Ribonuclease T1 is a fungal enzyme that cuts single-stranded RNA after guanosine. The site considered here was a helix with an acidic face, together with its neighbouring loops and strands, and the binder was a nanobody.

Target sequence: MLGSKVLPAVFLAALSVLQVSAEDCVATCGSVCYWQEDIDEAVAAGYKLHQEGQTVGSNDYPHQYNNYEGFDFPGAAPYYEWPILSSYDAYDGGSPGADRVVFNDGGDFQAAITHTGASGNNFVACT

Starting nanobody: QVQLVESGGGLVQPGGSLRLSCAASGFTFMFYAMNWVRQPPGKGLEWVSGIRSFTGRKVYADSVEGRFTIIRDNDKKMVYLQMTSLKTEDTAVYYCAKDLGIRRSRNEVYVSHEGQGTQVTVSS

A model of the two together, with the target as the first chain:
């Protein structure tokens, strides 16, 4: 079964809206560029499972993120981490990859963080 | 195994309306963006519309914006395309497609379509 490439004309019309910015990365984790839509979708997915008390994957995402790295998040704890994938597929319980979105108990995005460029199991902030 | 079953096509006069349906199975539907694409007679595939699962963000090709509405129901694993103000150029086989998540630029989608599609014919 072969996938088909389709170029949406909607993105060409949205170019007039996007003329304010030619660069759409709101977080870059290592070399991976995430757009606002990618961040929003990941946070919404993680928060929905959090509200339902559900997890996926062998590491039980989403789960609490204790912020031992000491990131200066805009919102209040508790925090939770959820994988955001460099393939841009939704995380559905497989390999979590290196990158995470962090959201709080109100579902508010705090940051993207990554193992890429960090030692051991630590995180650094995506830029 | 991914299965996508399209239905609801037919013959309609210009200005008419149709609602297309797509039943999905074989994957965790709620984790994936879904799309409608179409193949006009003698032409390649054209992207029509897409919808995100969790945010619900909807996007449309310029040619259908304001006339078509994409809808999803994650509980029933269904995607719909409500089409109104149909034109002869909307004549095509319509497919629903799972978004593959691979992209080269903001203006590209990569999709896998698995079904036979549903024929829409807009003619006087």
């Amino acid at each position: 079964m072969l996938g088909s490439k389709v170029l949406p004309a909607v993105f060409l019309a949205a170019l007039s809206v996007l003329q304010v910015s030619a660069e759409d990365c709101v977080a870059t984790c290592g070399s991976v560029c995430y757009w606002q839509e990618d961040i929003d979708e990941a946070v919404a997915a993680g928060y929905k499972l959090h509200q339902e008390g559900q997890t996926v994957g062998s590491n039980d995402y989403p789960h609490q993120y204790n912020n031992y790295e000491g990131f200066d998040f805009p919102g209040a704890a508790p925090y939770y981490e959820w994988p955001i994938l460099s393939s841009y597929d939704a995380y559905d319980g497989g390999s979590p990859g290196a990158d995470r979105v962090v959201f709080n108990d109100g579902g508010d995005f705090q940051a993207a963080i990554t193992h890429t460029g960090a030692s051991g199991n630590n995180f650094v902030a995506c830029t | 195994q991914v299965q996508l079953v399209e239905s609801g096509g037919g013959l309609v006069q210009p200005g008419g309306s149709l609602r297309l349906s797509c039943a999905a199975s074989g994957f965790t539907f709620m984790f994936y963006a879904m799309n409608w694409v179409r193949q006009p007679p003698g032409k390649g595939l054209e992207w029509v519309s897409g919808i995100r699962s969790f945010t619900g963000r909807k996007v449309y090709a310029d040619s259908v914006e304001g006339r078509f509405t994409i809808i999803r129901d994650n509980d029933k694993k269904m995607v719909y395309l409500q089409m109104t103000s149909l034109k002869t150029e909307d004549t095509a086989v319509y497919y629903c497609a799972k978004d593959l998540g691979i992209r080269r630029s903001r203006n590209e989608v990569y999709v896998s379509h698995e079904g036979q599609g549903t024929q829409v014919t807009v003619s006087s």

All structures and effects on binding were computed, not measured. Numbering runs sequentially along each chain, not by an antibody scheme, and every substitution was in the binder.

In the starting design, the first lead, binder Phe54 and Thr55 rested on the helix around target Glu41. Binder Arg57 and Arg106 formed salt bridges with target Glu37, as binder Arg103 did with target Asp38.

## Variant 1

As a variant of the starting design, p.Phe54Leu with p.Ser105Gly was a weaker predicted binder. Binder Phe54 had lain against target Glu41, Ala44, Ala45 and Lys48, while Ser105 only grazed target Trp35. Leucine may cover the helix less well, but no reliable pose emerged, and the substitutions were not tested separately.

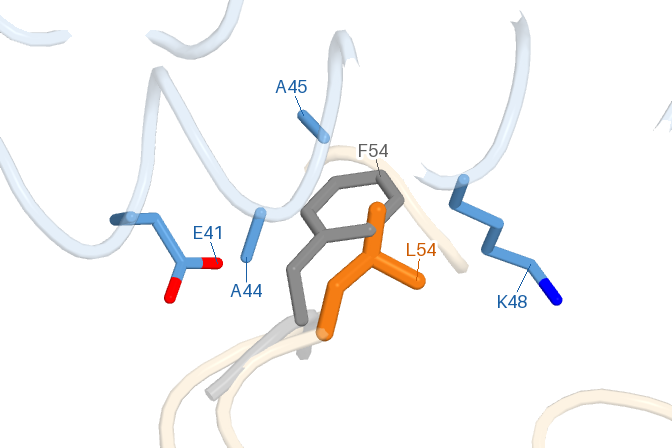
Binder p.Phe54Leu on the earlier pose, with the old side chain gray, the new one orange, and target Glu41, Ala44, Ala45 and Lys48 blue. Each close-up shows one of several predicted models, with close polar atoms joined by dashes; a bond that most other predictions lack is treated as absent in the text.

## Variant 2

With p.Phe31Met and p.Asn107Glu, modelled engagement likely faded relative to the current lead. Binder Phe31 had leaned on target Asp92, and Asn107 had brushed target Leu15. The variant could not be placed reliably, so either the lost ring or the added negative charge might have mattered.

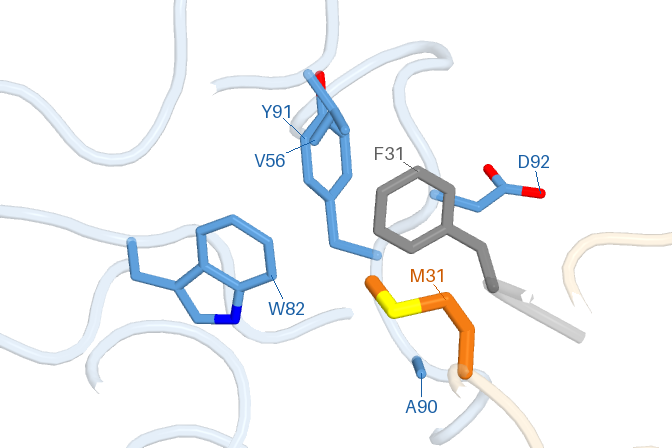
Binder p.Phe31Met with target Val56, Trp82, Tyr91 and Asp92.

## Variant 3

The p.Phe54Tyr variant, set against the current lead, was predicted to bind more weakly. Tyrosine added only a hydroxyl to the ring that had covered target Ala44 and Ala45. The new pose was uncertain, but this patch may poorly accommodate an extra polar group.

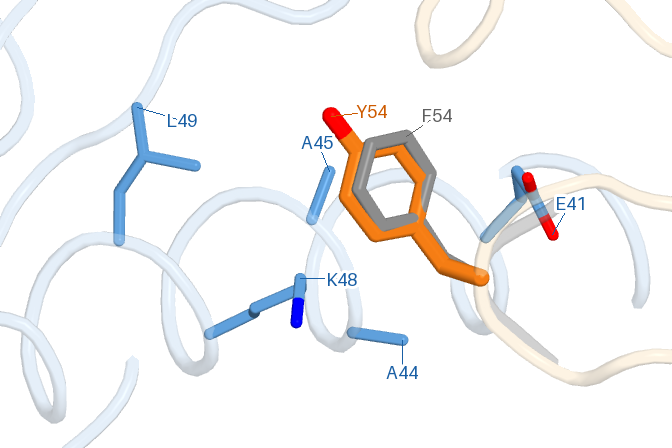
Binder p.Phe54Tyr on the earlier pose, with target Ala44, Ala45, Lys48 and Leu49.

## Variant 4

Placing p.Phe31Ala and p.Phe54Leu on the binder sent predicted binding far below the current lead's. The rings that had met target Asp92 and the helix were both removed, and no dependable pose remained. Their losses may have compounded.

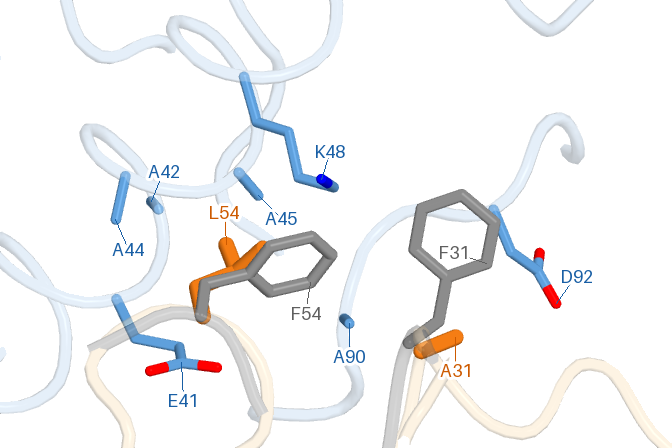
Binder p.Phe31Ala and p.Phe54Leu on the earlier pose, with target Glu41, Ala45, Lys48 and Asp92.

## Variant 5

When p.Phe31Lys and p.Ser105Met were introduced, the computed verdict was impaired binding. Lysine might seem a natural partner for target Asp92, but no trustworthy pose supported that pairing. Binder position 31 may prefer a ring, although the larger methionine near target Trp35 could also have contributed.

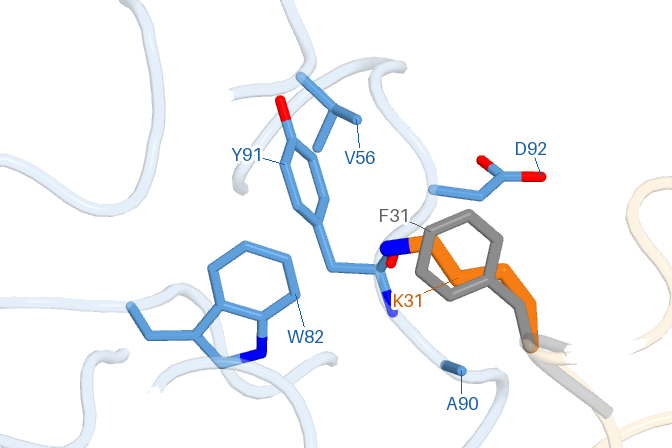
Binder p.Phe31Lys on the earlier pose, with target Val56, Trp82 and Asp92.

## Variant 6

As a variant of the current lead, p.Arg106Lys with p.Tyr110Arg was a stronger predicted binder, and both substitutions were carried forward. Binder Arg106 had contacted target Trp35 and paired with target Glu37, whereas Lys106 held no stable contact. Neither did position 110, before or after, so local contacts did not explain the gain. The pose shifted, and in this model binder Arg52 formed salt bridges with target Glu37 and Asp38.

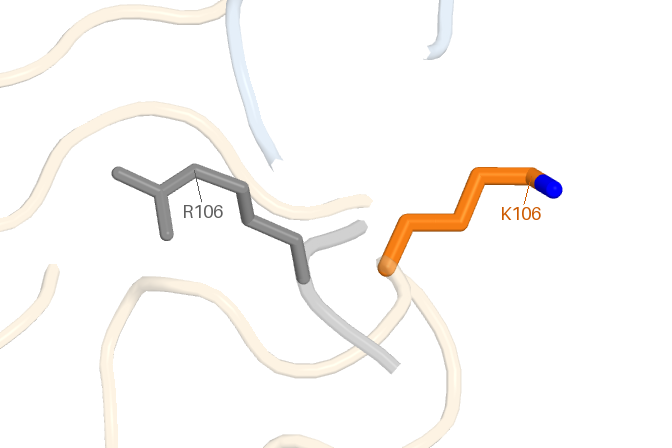
Binder p.Arg106Lys, with the old binder laid onto the new pose and no target residue near enough to draw.

## Variant 7

With p.Arg52Lys and p.Ser105Thr, predicted engagement likely weakened. In a shifted pose, binder Lys52 still touched target Glu41 but lacked arginine's salt bridges to target Glu37 and Asp38. Binder position 105 had no lasting contact either way. Charge alone seemed insufficient, perhaps because arginine's broad guanidinium group spans neighbouring carboxylates better than lysine's amine.

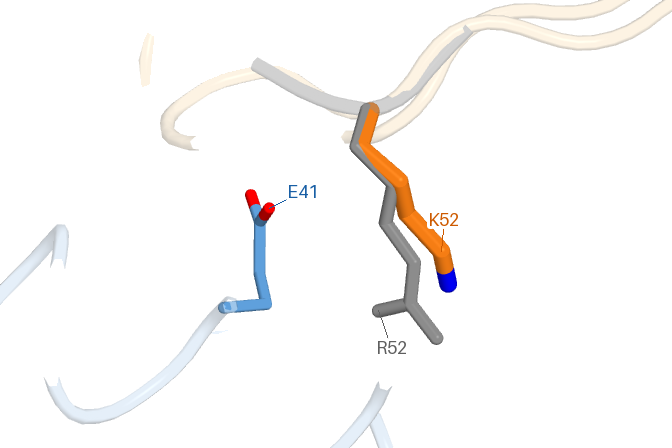
Binder p.Arg52Lys in the new pose, with target Glu41.

## Variant 8

Set against the current lead, p.Arg52Ser with p.Arg103Lys was a far weaker binder in the prediction. Binder Arg103 had rested on target Trp35 and Tyr88, paired with target Asp38, and hydrogen-bonded to target Tyr88 and the Cys33 backbone. Changing it along with binder Arg52 probably undermined the hold on the acidic patch, though no clear pose emerged.

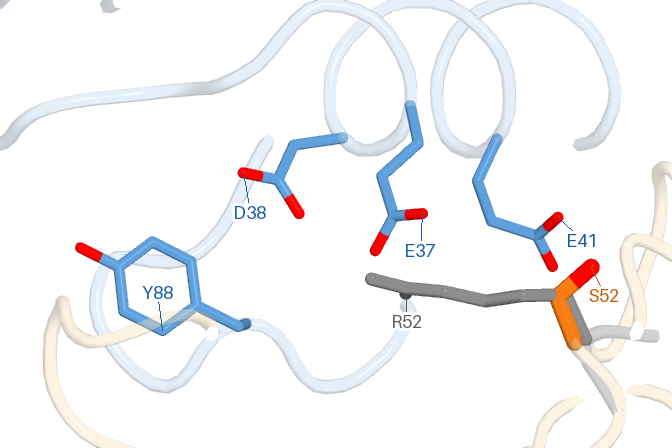
Binder p.Arg52Ser on the earlier pose, with target Glu37, Asp38 and Glu41.

## Variant 9

Combining p.Arg52Phe with p.Arg103Lys took predicted binding sharply down from the current lead. Phenylalanine offered bulk but no charge for target Glu37 and Asp38, and the pose was unresolved. Because p.Arg103Lys was again present, binder position 52 could not take sole blame.

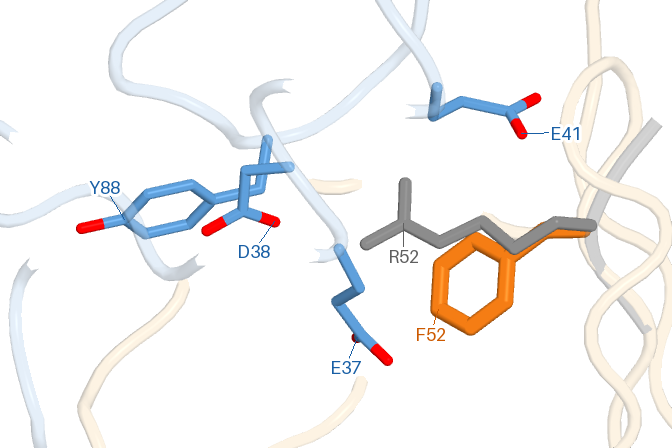
Binder p.Arg52Phe on the earlier pose, with target Glu37, Asp38 and Glu41.

## Variant 10

For p.Arg52Gly with p.Leu100Asp, the computed verdict was severe impairment. Glycine removed the salt-bridging side chain, while aspartate put negative charge where binder Leu100 had touched target Asp89. Lost attraction and new repulsion were both plausible, but no firm pose distinguished them.

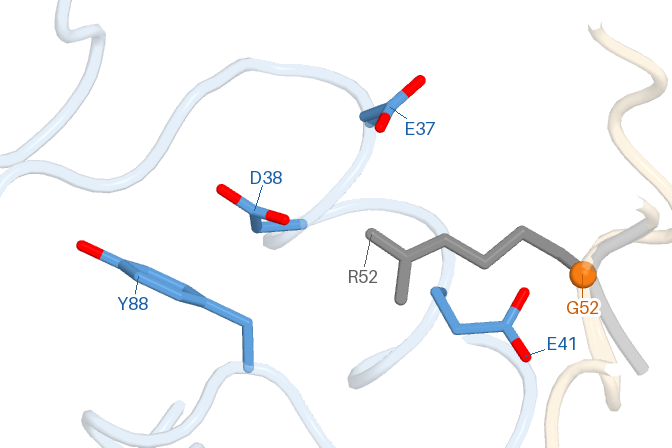
Binder p.Arg52Gly on the earlier pose, with target Glu37, Asp38 and Tyr88.

## Variant 11

The variant carrying p.Arg57Tyr and p.Arg104Gly was a stronger predicted binder and became the current lead. Binder Tyr57 still lay against target Glu37, without arginine's salt bridge. Binder Arg104 had skimmed target Tyr88, and Gly104 now skimmed target Trp35. As the pose shifted, binder Arg52 also lost its bridge to target Glu37. These contacts did not explain the gain, although glycine may have let the loop settle differently.

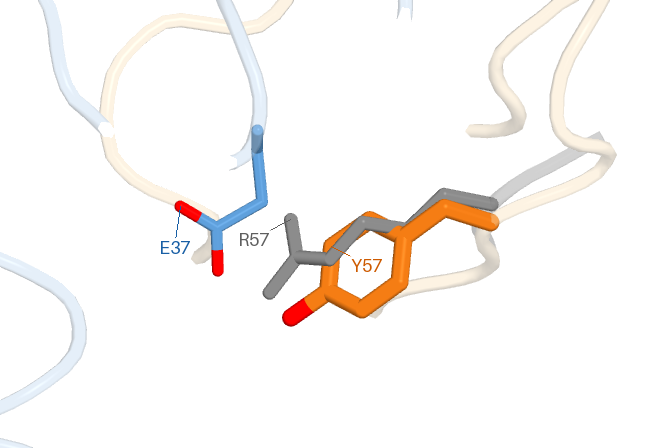
Binder p.Arg57Tyr with target Glu37.

## Variant 12

With p.Phe54Arg and p.Glu108Ser, modelled engagement likely fell steeply. Binder Glu108 had made no persistent contact, so suspicion fell on position 54, where arginine would bring positive charge to the target's alanine patch beside Lys48. No credible pose was available to confirm this.

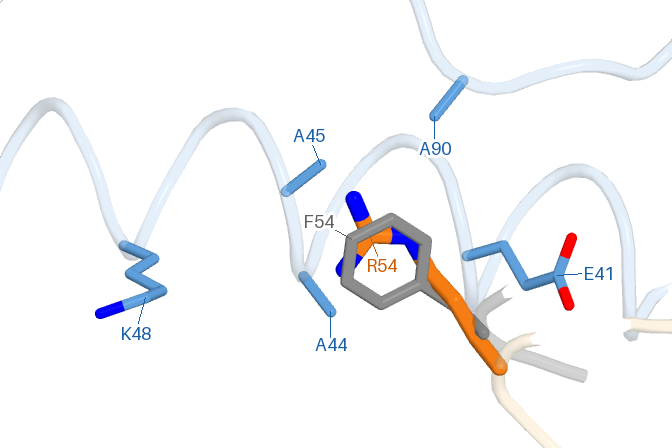
Binder p.Phe54Arg with target Glu41, Ala44, Ala45 and Lys48.

## Variant 13

The p.Ile102Arg variant, set against the current lead, was predicted to bind more strongly and was carried forward. Binder Ile102 had held no stable contact. Arg102 lay against target Trp35 and Tyr88, formed a salt bridge with target Asp38, and hydrogen-bonded to the target Cys33 backbone. Arginine probably suited this spot because its flat, charged end can meet aromatic rings while donating hydrogen bonds.

This was largely a handover, since binder Arg103 gave up its contacts with target Cys33, Trp35 and Asp38. The shifted pose also brought binder Arg52 against target Glu37, and binder Asn107 against target Ser21 and Ala22, which may have contributed.

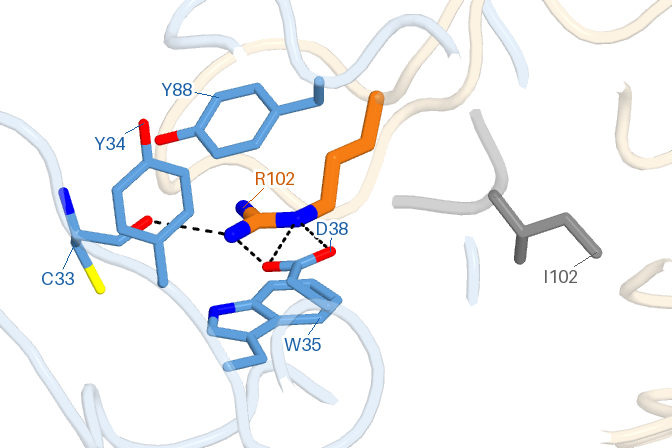
Binder p.Ile102Arg in the new pose, with target Cys33, Trp35, Asp38 and Tyr88.

## Variant 14

Adding p.Arg52Asn and p.His113Tyr drove predicted binding far below the current lead's. In that lead, binder Arg52 once more bridged target Glu37 and Asp38, while His113 only brushed target Phe11, Leu12 and Ala13. Short, neutral asparagine was the likelier cause, though the pose was indeterminate.

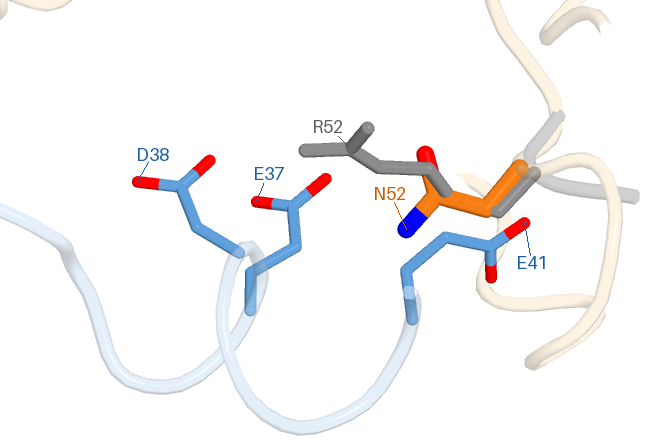
Binder p.Arg52Asn on the earlier pose, with target Glu37, Asp38 and Glu41.

## Variant 15

When p.Thr55Trp and p.His113Trp were introduced, the predicted result was greatly impaired binding. Binder Thr55 had fitted against target Asp40 and Glu41, hydrogen-bonding to the latter through both backbone and side chain. Tryptophan lacks that hydroxyl, and its bulk could have crowded either position. No convincing pose emerged.

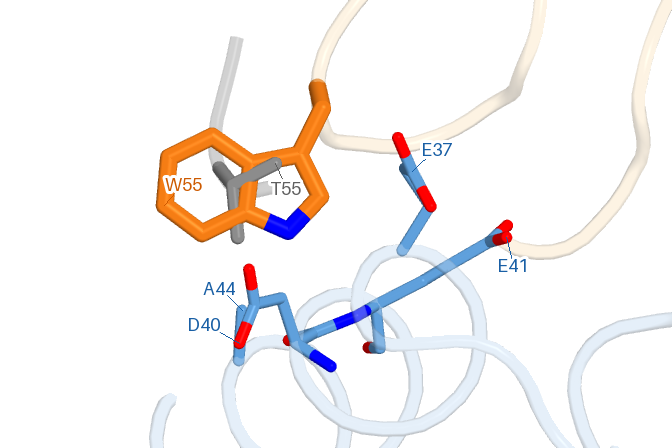
Binder p.Thr55Trp with target Glu37, Asp40, Glu41 and Ala44.

## Variant 16

As a variant of the current lead, p.Gly101Glu with p.Val111Tyr was a weaker predicted binder. Binder Gly101 had lightly touched target Ser87, Tyr88 and Asp89, and Val111 had grazed target Ala14 and Leu15. Neither replacement kept a stable contact. The pose shifted, moving binder Phe31 from target Leu49 and Val56 to Ala90 and Tyr91, and binder Tyr32 from target Ala90 to Asp89. Repulsion from target Asp89 or added bulk might have caused the slide.

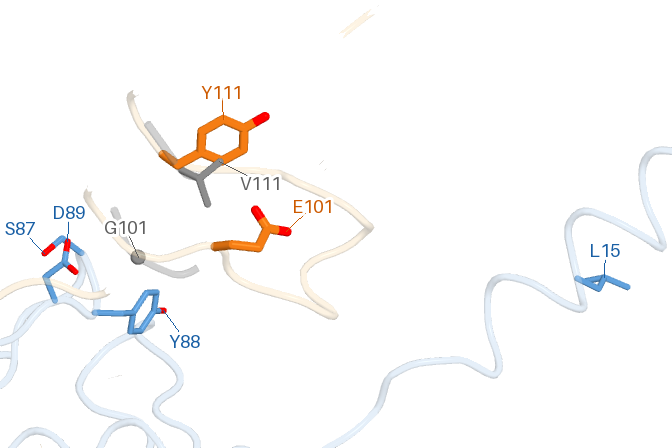
Binder p.Gly101Glu and p.Val111Tyr with target Leu15, Ser87, Tyr88 and Asp89.

## Variant 17

With p.Ser53Ala and p.Arg102Ile, predicted engagement likely dropped a long way. Binder Ala53 kept the backbone hydrogen bond to target Glu41. In a different pose, binder Ile102 touched target Asp38, Glu41, Tyr88 and Ala90 and bonded backbone to backbone with Tyr88, but the salt bridge and the contacts with target Cys33 and Trp35 were gone. Together with variant 13, this pointed to the lost arginine, without clearing p.Ser53Ala.

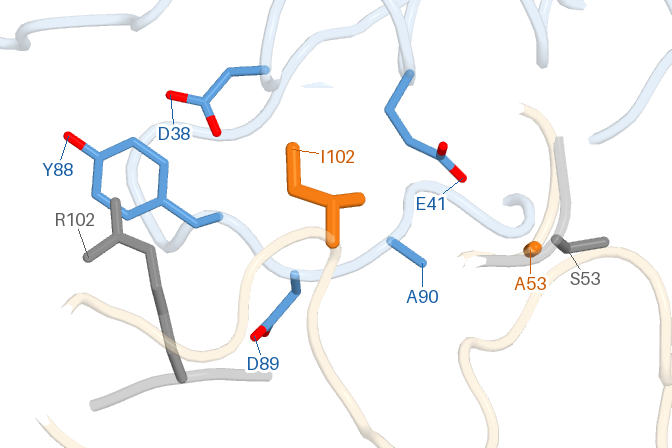
Binder p.Ser53Ala and p.Arg102Ile in the new pose, with target Asp38, Glu41, Tyr88 and Ala90.

## Variant 18

Set against the current lead, p.Tyr32Met with p.Phe54Lys was a far weaker predicted binder. Binder Tyr32 had rested on target Ala90 and Asp92 and hydrogen-bonded to the latter. Methionine lacks its hydroxyl, and lysine removed the ring covering the helix. Either loss could have mattered, and the variant had no well-defined pose.

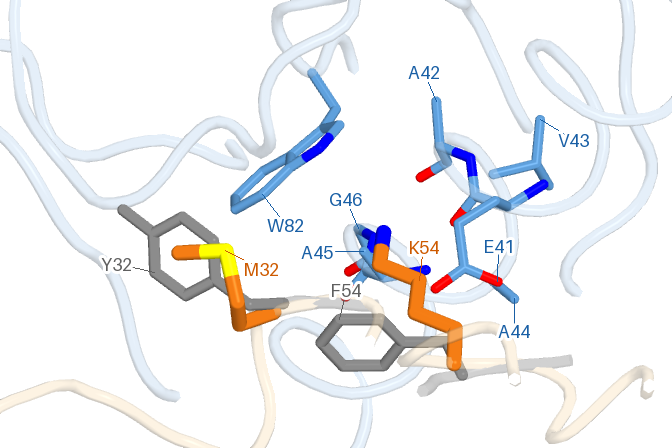
Binder p.Tyr32Met and p.Phe54Lys on the earlier pose, with target Glu41, Ala44, Ala45 and Trp82.

## What the target wanted

The best design was variant 13, carrying p.Arg57Tyr, p.Ile102Arg, p.Arg104Gly, p.Arg106Lys and p.Tyr110Arg. Its predicted binding was far better than the start's, with moderate confidence in the modelled interface.

Final nanobody: QVQLVESGGGLVQPGGSLRLSCAASGFTFMFYAMNWVRQPPGKGLEWVSGIRSFTGYKVYADSVEGRFTIIRDNDKKMVYLQMTSLKTEDTAVYYCAKDLGRRGSKNEVRVSHEGQGTQVTVSS

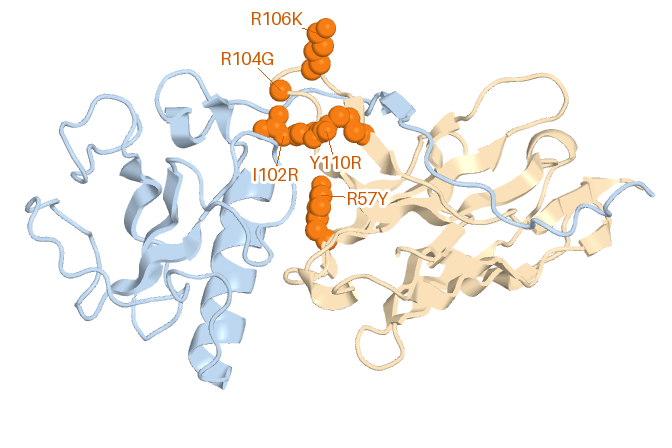
The final complex, with the target pale blue, the binder pale orange, and side chains that differ from the start as orange spheres.

The predictions favored arginine at binder position 52, facing target Glu37 and Asp38, and at binder position 102, where target Asp38 adjoined Trp35 and Tyr88. Along the helix, they favored the nonpolar ring of binder Phe54 over target Ala44 and Ala45, and the small, hydroxyl-bearing binder Thr55 beside target Glu41. The aromatic binder residues Phe31 and Tyr32 covered the region around target Asp92. Binder Tyr57, Asn107, Glu108 and Arg110 added contacts whose individual worth was not isolated.

The predictions argued against replacing binder Arg52 or Phe54, even with close relatives. They also disfavored variants with acids at binder positions 100, 101 or 107, or larger aromatics at 55, 111 or 113, although these substitutions all came in pairs. Since the best design had fewer arginines than the start, they appeared to favor well-placed positive charge over simply more of it.